# A nanobody against a GSKIP domain-containing protein

The site on this GSKIP domain-containing protein from Hymenochaetaceae posed a problem of mixed chemistry. Glutamate, arginine and glutamine sat among valines, isoleucines and prolines, so a binder had to cover nonpolar surface while accommodating charged and hydrogen-bonding groups. All structures and binding effects described here were computed, not observed.

Target sequence: MPSTSASPSSGSSSFFRTELEHALSEQLFGIAGYSMQSSATAHDASAAVTLLERVQIIITLTIRGYQVTGGPVPANENPEFEDLEALLQHYSPMYNTKRTELLVAKLSAESVSDSSW

Starting nanobody (VHH): EVQLQASGGGLVQAGGSLRLSCAASGRTSSIVSMAWFRQAPGKEREFVTAIIVTVGWTSYTDSVKGRFTISRDNAKNTVYLEMNSLKPEDTAVYYCATWTQATVINYNNPSAETYWGQGTQVTVSS

The two are predicted to dock like this:
């Protein structure tokens, strides 16, 4: 039986690409954009991500998690993160601001839909 | 449409210090990165240091680490290069450069989209 595209098997080059793209698509509120790189393997996938600070980084997902592997980031160690949100919070102050603004806007919309003026 | 003005060069004895300034004007709100390059006589221009002004990230070439410090004053659209423990090998024309595009920046092979300032001479005598 063929495995599903979400299988973590070492023989599937689509697992990390699918997971990375899904994670990035959920963060569009807090980034300027992303472009998946075509170099995905059974062990990793990468995307070029443009931060709201108008700088581009390369994010790579492996079994060890999410890591910045390219761009003009500091020469210090670039840690691995278990989720993409933690990575973005670490590198992008404007992501954090937008996350807060989204939550406030969501709460405000719920107040308006309650028919209060 | 960005203009850069570098200043602060001069003659100094080995072991001395200088502070360079690079002031940007024009469409400064679009600036993403500012950097210093240098070119010694008979050599190719080389990267010295850069700062991503939107996040404050810095990088340095190995030969200046621990001696040079780049900093920014975003209110003045100016970056500074503090050069300490100067050596005769630091003698060069220093150029500032800037980028205004949200692209992957390669300081070791700057693109045609780079905006360059005029150079300022730094001479370190032994």
């Amino acid at each position: 039986m063929p495995s599903t595209s979400a299988s973590p098997s070492s023989g599937s080059s689509s697992f990390f690409r699918t997971e990375l793209e899904h994670a990035l698509s959920e963060q569009l509120f807090g980034i300027a954009g992303y472009s998946m790189q075509s170099s995905a393997t059974a062990h990793d996938a990468s995307a070029a991500v443009t931060l709201l600070e108008r700088v581009q980084i390369i994010i790579t997902l492996t079994i060890r998690g999410y890591q910045v592997t390219g761009g003009p980031v500091p020469a210090n160690e670039n840690p691995e993160f278990e989720d993409l949100e933690a990575l973005l919070q670490h590198y992008s102050p404007m992501y954090n601001t937008k996350r807060t603004e989204l939550l406030v806007a969501k709460l405000s919309a719920e107040s308006v839909s309650d028919s209060s003026w | 449409e960005v203009q850069l003005q570098a200043s602060g060069g001069g003659l100094v004895q080995a072991g001395g210090s200088l502070r360079l300034s690079c002031a940007a004007s024009g469409r400064t709100s679009s600036i993403v990165s500012m950097a210093w390059f240098r070119q010694a006589p008979g050599k190719e221009r080389e990267f010295v240091t850069a700062i991503i002004v939107t996040v404050g990230w810095t990088s340095y070439t190995d030969s200046v680490k621990g001696r040079f410090t780049i900093s920014r004053d975003n209110a003045k659209n100016t970056v500074y290069l503090e050069m300490n423990s100067l050596k005769p090998e630091d003698t060069a024309v220093y150029y500032c450069a800037t980028w205004t595009q949200a692209t992957v920046i390669n300081y070791n092979n700057p693109s045609a989209e780079t905006y360059w300032g005029q150079g300022t001479q730094v001479t370190v005598s032994s």

Residues are numbered sequentially along each chain, with no antibody scheme. In the starting model, the backbone of the binder's CDR1 loop hydrogen-bonded to the target's Arg54. CDR2 lay against the target's Glu53 and a largely nonpolar patch that included Val55, Ile57, Pro72 to Pro74 and Tyr91, while CDR3 met the target's Arg54 and Gln56.

Each round mutated the binder and compared the variant with the working design, meaning the best one so far.

## The binder loops around the target's Glu53 to Gln56

Round 1 changed threonine 100 to valine, threonine 103 to isoleucine and valine 104 to isoleucine. Thr100 had no steady contact, Thr103 grazed the target's Gln56, and Val104 lay against Gln56 with a backbone hydrogen bond to it. The variant came out far behind in the prediction and had no reliable binding pose. Removing two hydroxyl groups may have disturbed CDR3, but the mutations could not be judged separately.

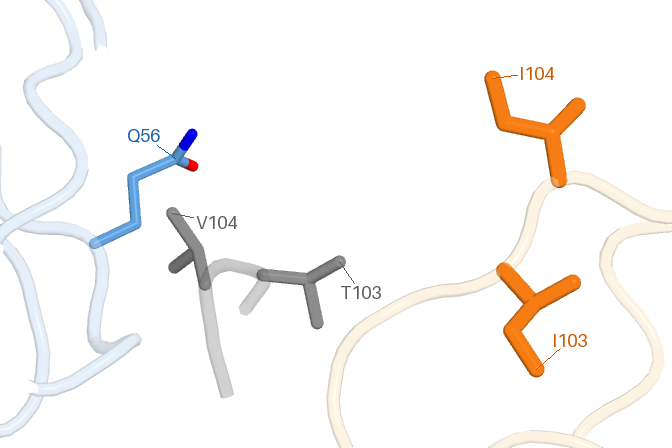
Valine 104 and threonine 103 to isoleucine, overlaid on the earlier pose near the target's Gln56, with old side chains gray, new ones orange and target residues blue. In every panel, a dashed line is a polar contact in that particular model; the description keeps to bonds found in a majority of the models.

In round 2, serine 30 went to threonine, threonine 54 to isoleucine and threonine 100 to histidine. Ser30 had bonded through its backbone to the target's Arg54, Thr54 had hydrogen-bonded to the backbone of the target's Glu53, and Thr100 had no lasting partner. A much weaker binder was expected, and its placement was uncertain. Isoleucine cannot form threonine's side-chain hydrogen bond, which was one possible cost.

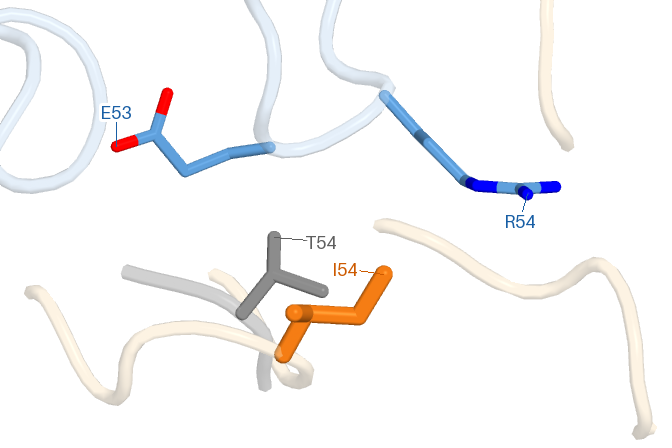
Threonine 54 to isoleucine, with the target's Glu53 and Arg54.

Round 3 mutated isoleucine 52 to methionine, tryptophan 57 to phenylalanine and threonine 58 to glutamine. On the target, Ile52 had touched Val55 and Pro72, Trp57 had spanned Leu51, Val55, Ile57, Val73, Pro74 and Tyr91, and Thr58 had brushed Pro74. The prediction put the variant far behind, with no dependable pose. Phenylalanine's smaller ring probably could not cover as much of this broad patch.

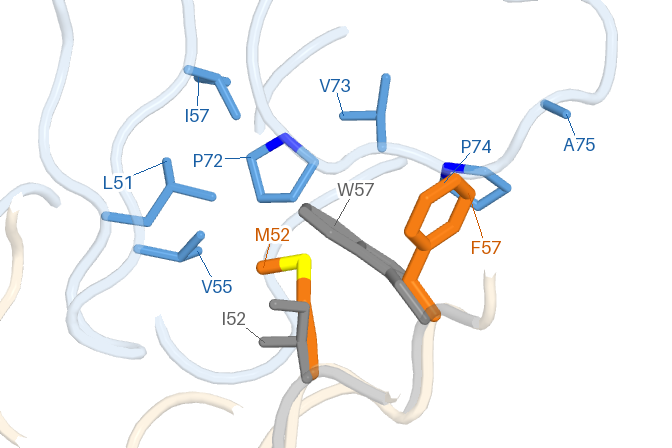
Tryptophan 57 to phenylalanine and isoleucine 52 to methionine, overlaid on the earlier pose near the target's Leu51, Val55, Ile57 and Pro72 to Ala75.

Round 4 changed valine 32 to isoleucine, valine 55 to leucine and alanine 102 to proline. Val32 and Ala102 had rested on the target's Arg54, and the binder's Val55 on the target's Glu53. This variant came out ahead in the prediction and became the working design.

Ile32 and Pro102 stayed against Arg54, while Leu55 kept Glu53 and also reached the target's Val55 and Pro93. Leucine's extra length plausibly buried more nonpolar surface, and proline may have stiffened CDR3, though no mutation was isolated. The gain came despite the binder's Ile31 losing its backbone hydrogen bond to Arg54 and Ile52 losing contact with the target's Val55.

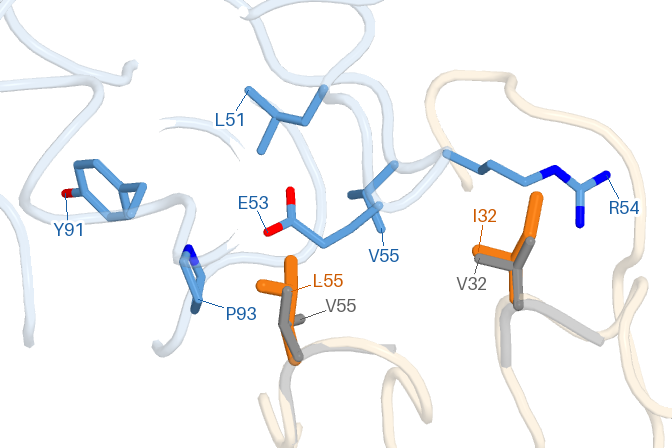
Valine 55 to leucine and valine 32 to isoleucine, with the target's Leu51, Glu53, Arg54, Val55, Tyr91 and Pro93.

## The target's proline-lined patch and its polar border

Round 5 combined threonine 54 to tyrosine with tyrosine 107 to glutamate. Thr54 had been hydrogen-bonded to the target's Glu53 backbone, and Tyr107 had lain against the target's Pro72. The result was expected to bind far more weakly and could not be placed with confidence. Tyrosine may have been too bulky beside Glu53, and a carboxylate is a poor substitute for an aromatic ring against proline.

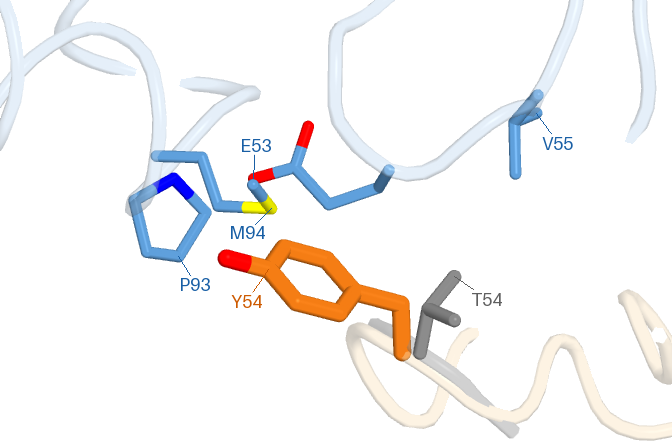
Threonine 54 to tyrosine, overlaid on the earlier pose near the target's Glu53, Val55, Pro93 and Met94.

The mutations of round 6 were isoleucine 31 to arginine, isoleucine 52 to leucine and tryptophan 57 to phenylalanine. On the target, Ile31 had skimmed Arg54, Ile52 had met Pro72, and Trp57 had covered Ile57, Pro72 to Pro74 and Tyr91. The variant fell far behind in the prediction, without a trustworthy pose. The smaller ring was again a suspect, as was a new positive charge near Arg54.

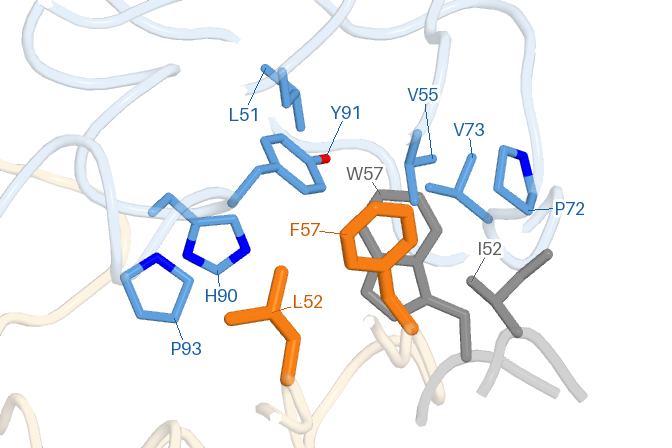
Tryptophan 57 to phenylalanine and isoleucine 52 to leucine, with the target's Leu51, Val55, Pro72, Val73, His90, Tyr91 and Pro93.

Round 7 took serine 30 to glycine, leucine 55 to serine and valine 104 to threonine. Ser30 had bonded to the target's Arg54, Leu55 had touched the target's Glu53, Val55 and Pro93, and Val104 had contacted the target's Gln56 and Ile58. A far weaker binder was predicted, with no clear orientation. Two nonpolar side chains had become polar, which probably weakened packing in both CDR2 and CDR3.

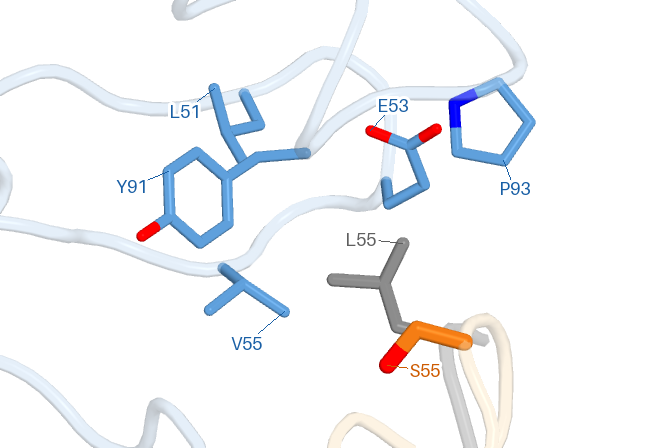
Leucine 55 to serine, overlaid on the earlier pose near the target's Leu51, Glu53, Val55, Tyr91 and Pro93.

## The surface around the target's Arg54

In round 8, proline 102 became lysine and valine 104 became proline. Pro102 had leaned on the target's Arg54, while Val104 had packed against the target's Gln56 and Ile58 and bonded to Gln56 through its backbone. The pair came out far behind in the prediction, which yielded no convincing complex. Lysine may have been repelled by Arg54, and proline, lacking a backbone NH, may have disrupted the bond to Gln56.

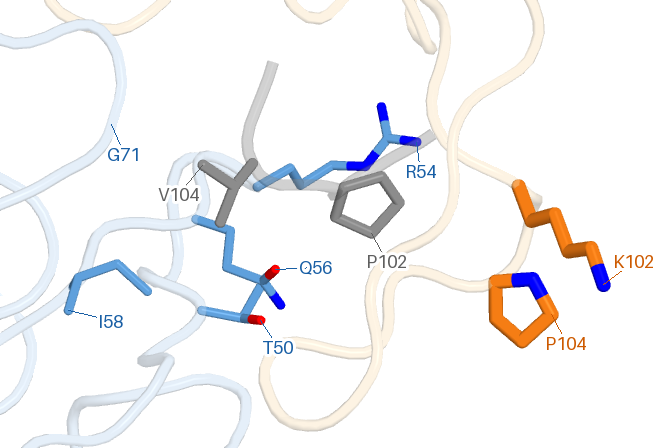
Valine 104 to proline and proline 102 to lysine, overlaid on the earlier pose near the target's Thr50, Arg54, Gln56, Ile58 and Gly71.

Round 9 changed isoleucine 31 to leucine, proline 102 to asparagine and threonine 103 to aspartate. Pro102 had sat against the target's Arg54, whereas Ile31 and Thr103 had only grazed the target's Arg54 and Gln56, respectively. The variant was expected to be a much weaker binder, and its pose was unresolved. Losing the proline ring may have loosened CDR3, and a negative charge near the arginine evidently did not compensate.

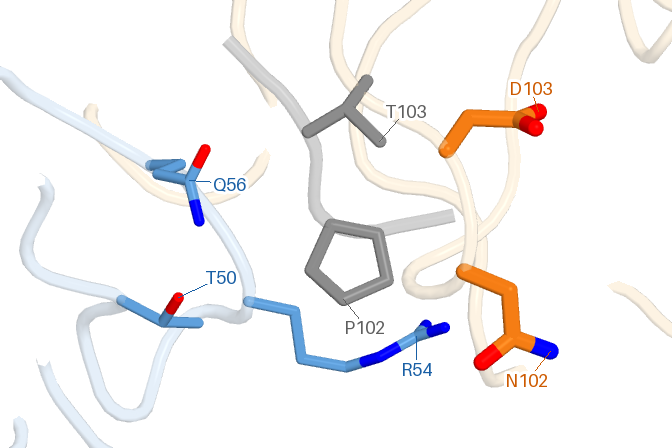
Proline 102 to asparagine and threonine 103 to aspartate, overlaid on the earlier pose near the target's Thr50, Arg54 and Gln56.

Round 10 returned isoleucine 32 to valine and changed leucine 55 to phenylalanine and proline 102 to threonine. Ile32 and Pro102 had both touched the target's Arg54, and Leu55 had reached the target's Glu53, Val55 and Pro93. The prediction left this variant far behind, with no secure placement. A flat ring may have fitted poorly where leucine sat, although the packing around Arg54 was also altered.

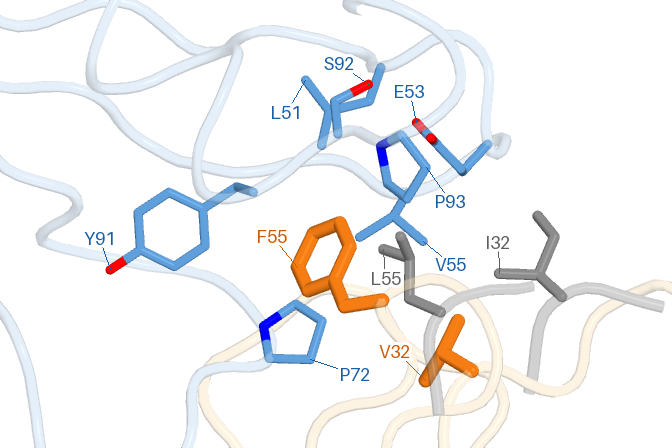
Leucine 55 to phenylalanine and isoleucine 32 to valine, with the target's Leu51, Glu53, Val55, Pro72 and Tyr91 to Pro93.

Round 11 paired tryptophan 57 to valine with proline 102 to tyrosine. Trp57 had covered the target's nonpolar patch, and Pro102 had adjoined the target's Arg54. Binding was expected to be far weaker, and no reliable pose emerged. Valine presumably left much of the patch bare, and any stacking of tyrosine on the arginine failed to offset the cost.

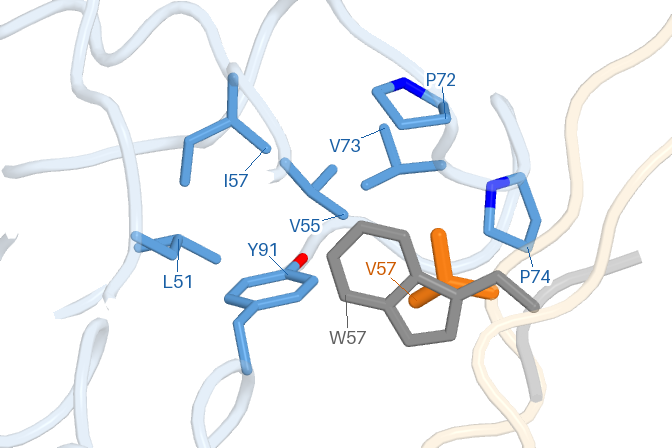
Tryptophan 57 to valine, with the target's Leu51, Val55, Ile57, Pro72 to Pro74 and Tyr91.

In round 12, isoleucine 32 went to aspartate and threonine 103 to glutamine. Ile32 had packed against the target's Arg54, and Thr103 had lightly touched the target's Gln56. The variant finished far behind in the prediction and lacked a dependable pose. Aspartate might have paired with the arginine, but nonpolar packing may matter more here, and the neighboring Glu53 of the target could repel an acid.

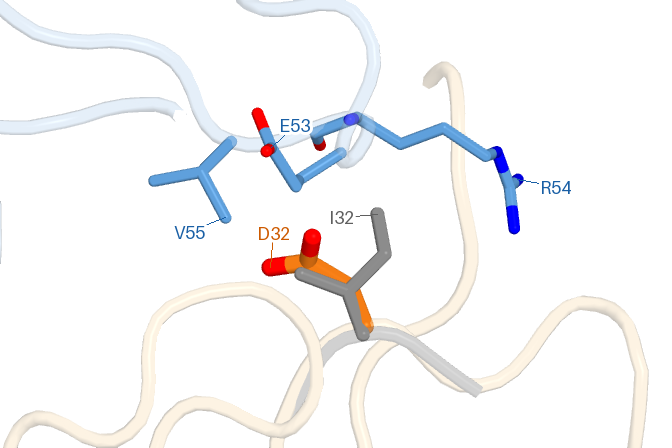
Isoleucine 32 to aspartate, overlaid on the earlier pose near the target's Glu53, Arg54 and Val55.

## The target's strand from Arg54 to Ile58

Round 13 made a single mutation, valine 104 to glycine. The valine had contacted the target's Gln56 and Ile58 and formed a backbone hydrogen bond to Gln56. The variant was expected to be a far weaker binder, with no well-defined pose. Glycine can still make backbone hydrogen bonds, so the loss probably reflected the missing side chain, a more flexible loop, or both.

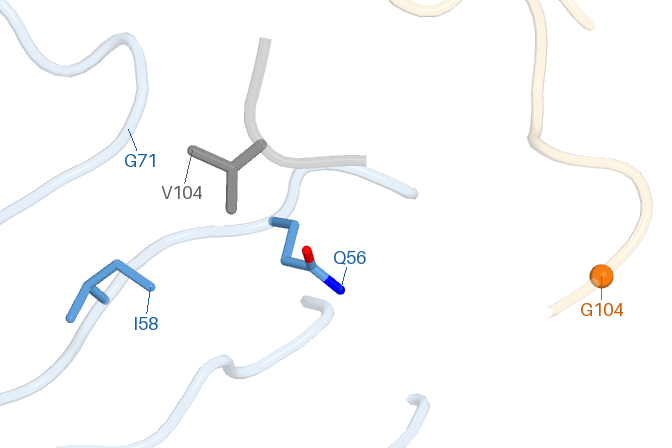
Valine 104 to glycine, overlaid on the earlier pose near the target's Gln56, Ile58 and Gly71.

Round 14 changed isoleucine 32 to leucine, threonine 54 to isoleucine and threonine 100 to phenylalanine. Ile32 had touched the target's Arg54, Thr54 had bonded to the target's Glu53, and Thr100 by now had a backbone hydrogen bond to Arg54. The combination came out far behind in the prediction, with its placement in doubt. Extra nonpolar bulk at position 54 or 100 may have crowded this polar stretch.

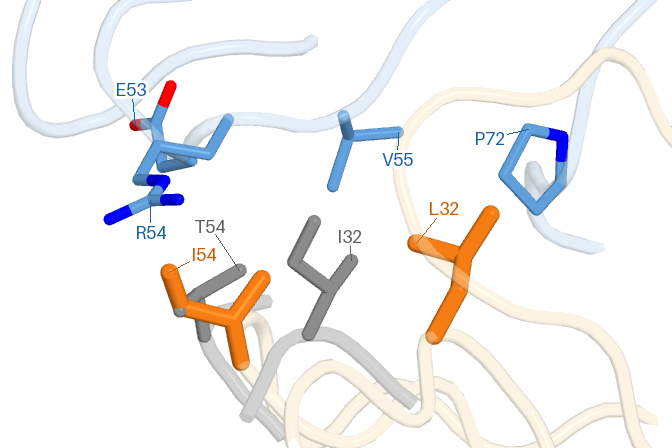
Isoleucine 32 to leucine and threonine 54 to isoleucine, with the target's Glu53, Arg54, Val55 and Pro72.

Round 15 took threonine 54 to serine and valine 104 to isoleucine. Thr54 had packed against the target's Glu53 and bonded to its backbone, while Val104 had met the target's Gln56 and Ile58. The variant was expected to be a stronger binder and became the working design.

Ser54 only brushed the target's Glu53 and Val55, so the threonine's hydrogen bond appeared dispensable. Ile104 kept the valine's contacts, including the backbone bond to Gln56, and added the target's Ile57. Fuller packing along the strand was the likelier source of the gain, though it was not isolated. The same isoleucine had appeared in round 1, suggesting that the accompanying mutations or the earlier background were responsible for that loss.

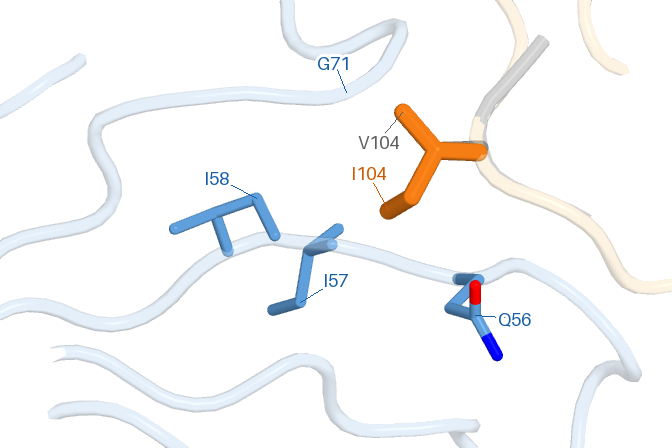
Valine 104 to isoleucine, with the target's Gln56, Ile57, Ile58 and Gly71.

## CDR3 and the flanks of the site

Round 16 changed only isoleucine 105 to serine. The isoleucine had made slight contact with the target's Gly71 and Pro72. In the prediction the variant dropped far behind and had no reliable pose. Such light contacts did not explain the size of the loss, and Ile105 may instead have supported the shape of CDR3.

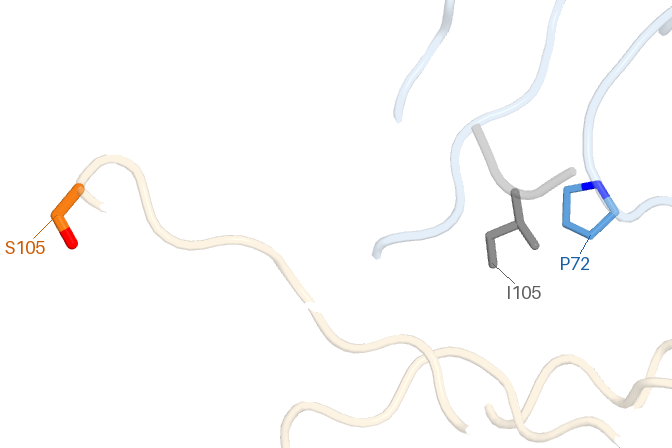
Isoleucine 105 to serine, overlaid on the earlier pose near the target's Pro72.

Round 17 returned leucine 55 and isoleucine 104 to valine. On the target, Leu55 had touched Glu53, Val55 and Pro93, and Ile104 had run along Gln56, Ile57 and Ile58. A much weaker binder was expected, although a pose was still obtained. The valine at position 55 kept Glu53 and Pro93 but lost the target's Val55. The valine at position 104 kept only its packing against Gln56, without the hydrogen bond. This supported the value of the longer side chains, without separating their contributions.

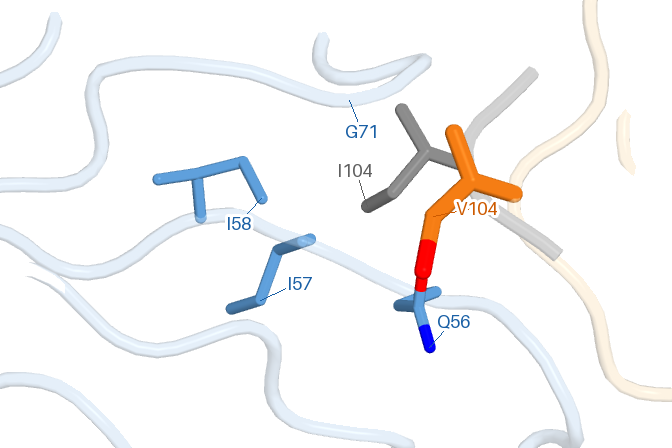
Isoleucine 104 to valine, with the target's Gln56, Ile57, Ile58 and Gly71.

Round 18 mutated alanine 112, a CDR3 residue with no steady target contact, to glycine. The variant came out ahead in the prediction and was kept. Gly112 had no steady contact either, so the contacts did not explain the gain. Glycine's wider range of backbone angles may have helped the loop settle.

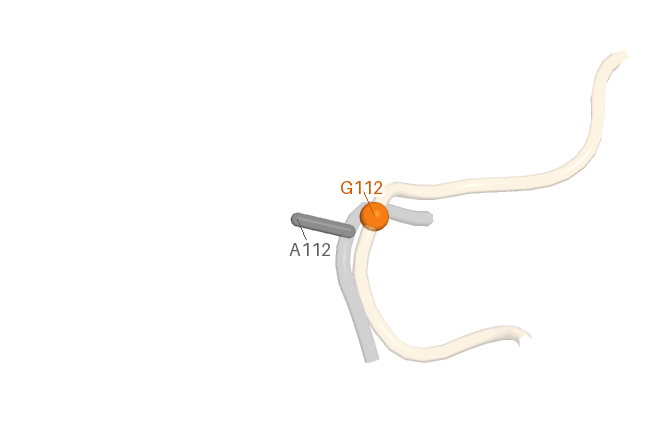
Alanine 112 to glycine, with no target residue close enough to be drawn.

## The complete interface

The design from round 18 was the best overall, carrying Ile32, Ser54, Leu55, Pro102, Ile104 and Gly112. It was expected to be a far stronger binder than the starting nanobody, and its interface was predicted with confidence.

Final sequence: EVQLQASGGGLVQAGGSLRLSCAASGRTSSIISMAWFRQAPGKEREFVTAIIVSLGWTSYTDSVKGRFTISRDNAKNTVYLEMNSLKPEDTAVYYCATWTQPTIINYNNPSGETYWGQGTQVTVSS

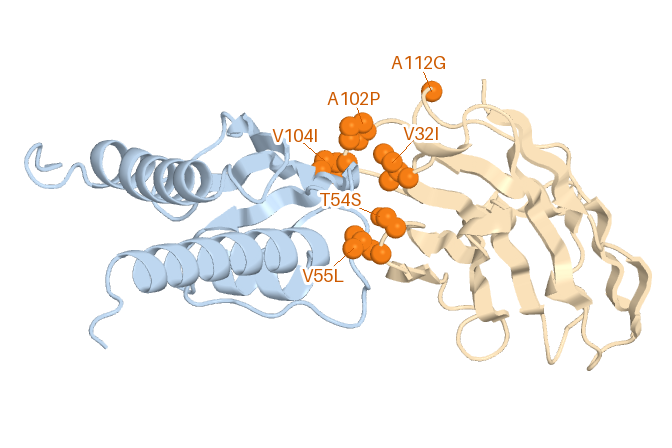
The final complex, with the target pale blue, the binder pale orange and side chains that differ from the start as orange spheres.

The predictions favored generous nonpolar coverage. The binder's Trp57 supplied a large aromatic surface over the target's Val55, Ile57, Pro72 to Pro74 and Tyr91, with Ile52 also against Pro72. Medium-sized aliphatic residues suited the flanks: Leu55 against the target's Glu53, Val55 and Pro93, and Ile104 along the target's Gln56 to Ile58.

The target's polar residues were best met by compact side chains and backbone hydrogen bonds. The binder's Ile32 and Pro102 packed against the target's Arg54, which also bonded to the backbones of Ser30 and Thr100. In the final model, the backbone bond to the target's Gln56 came from Pro102 rather than Ile104, and the small Ser54 rested against the target's Glu53. Ile105 and Gly112 were also favored, possibly for their effects on loop shape.

The predictions argued against shrinking Trp57, shortening the side chains at positions 55 and 104 or making them polar, adding bulk at position 54, replacing Pro102, and placing charges of either sign near the target's Arg54. Most of these cautions came from combined mutations and are therefore tentative. Only the large predicted losses from glycine at position 104 and serine at position 105 were traced to single changes.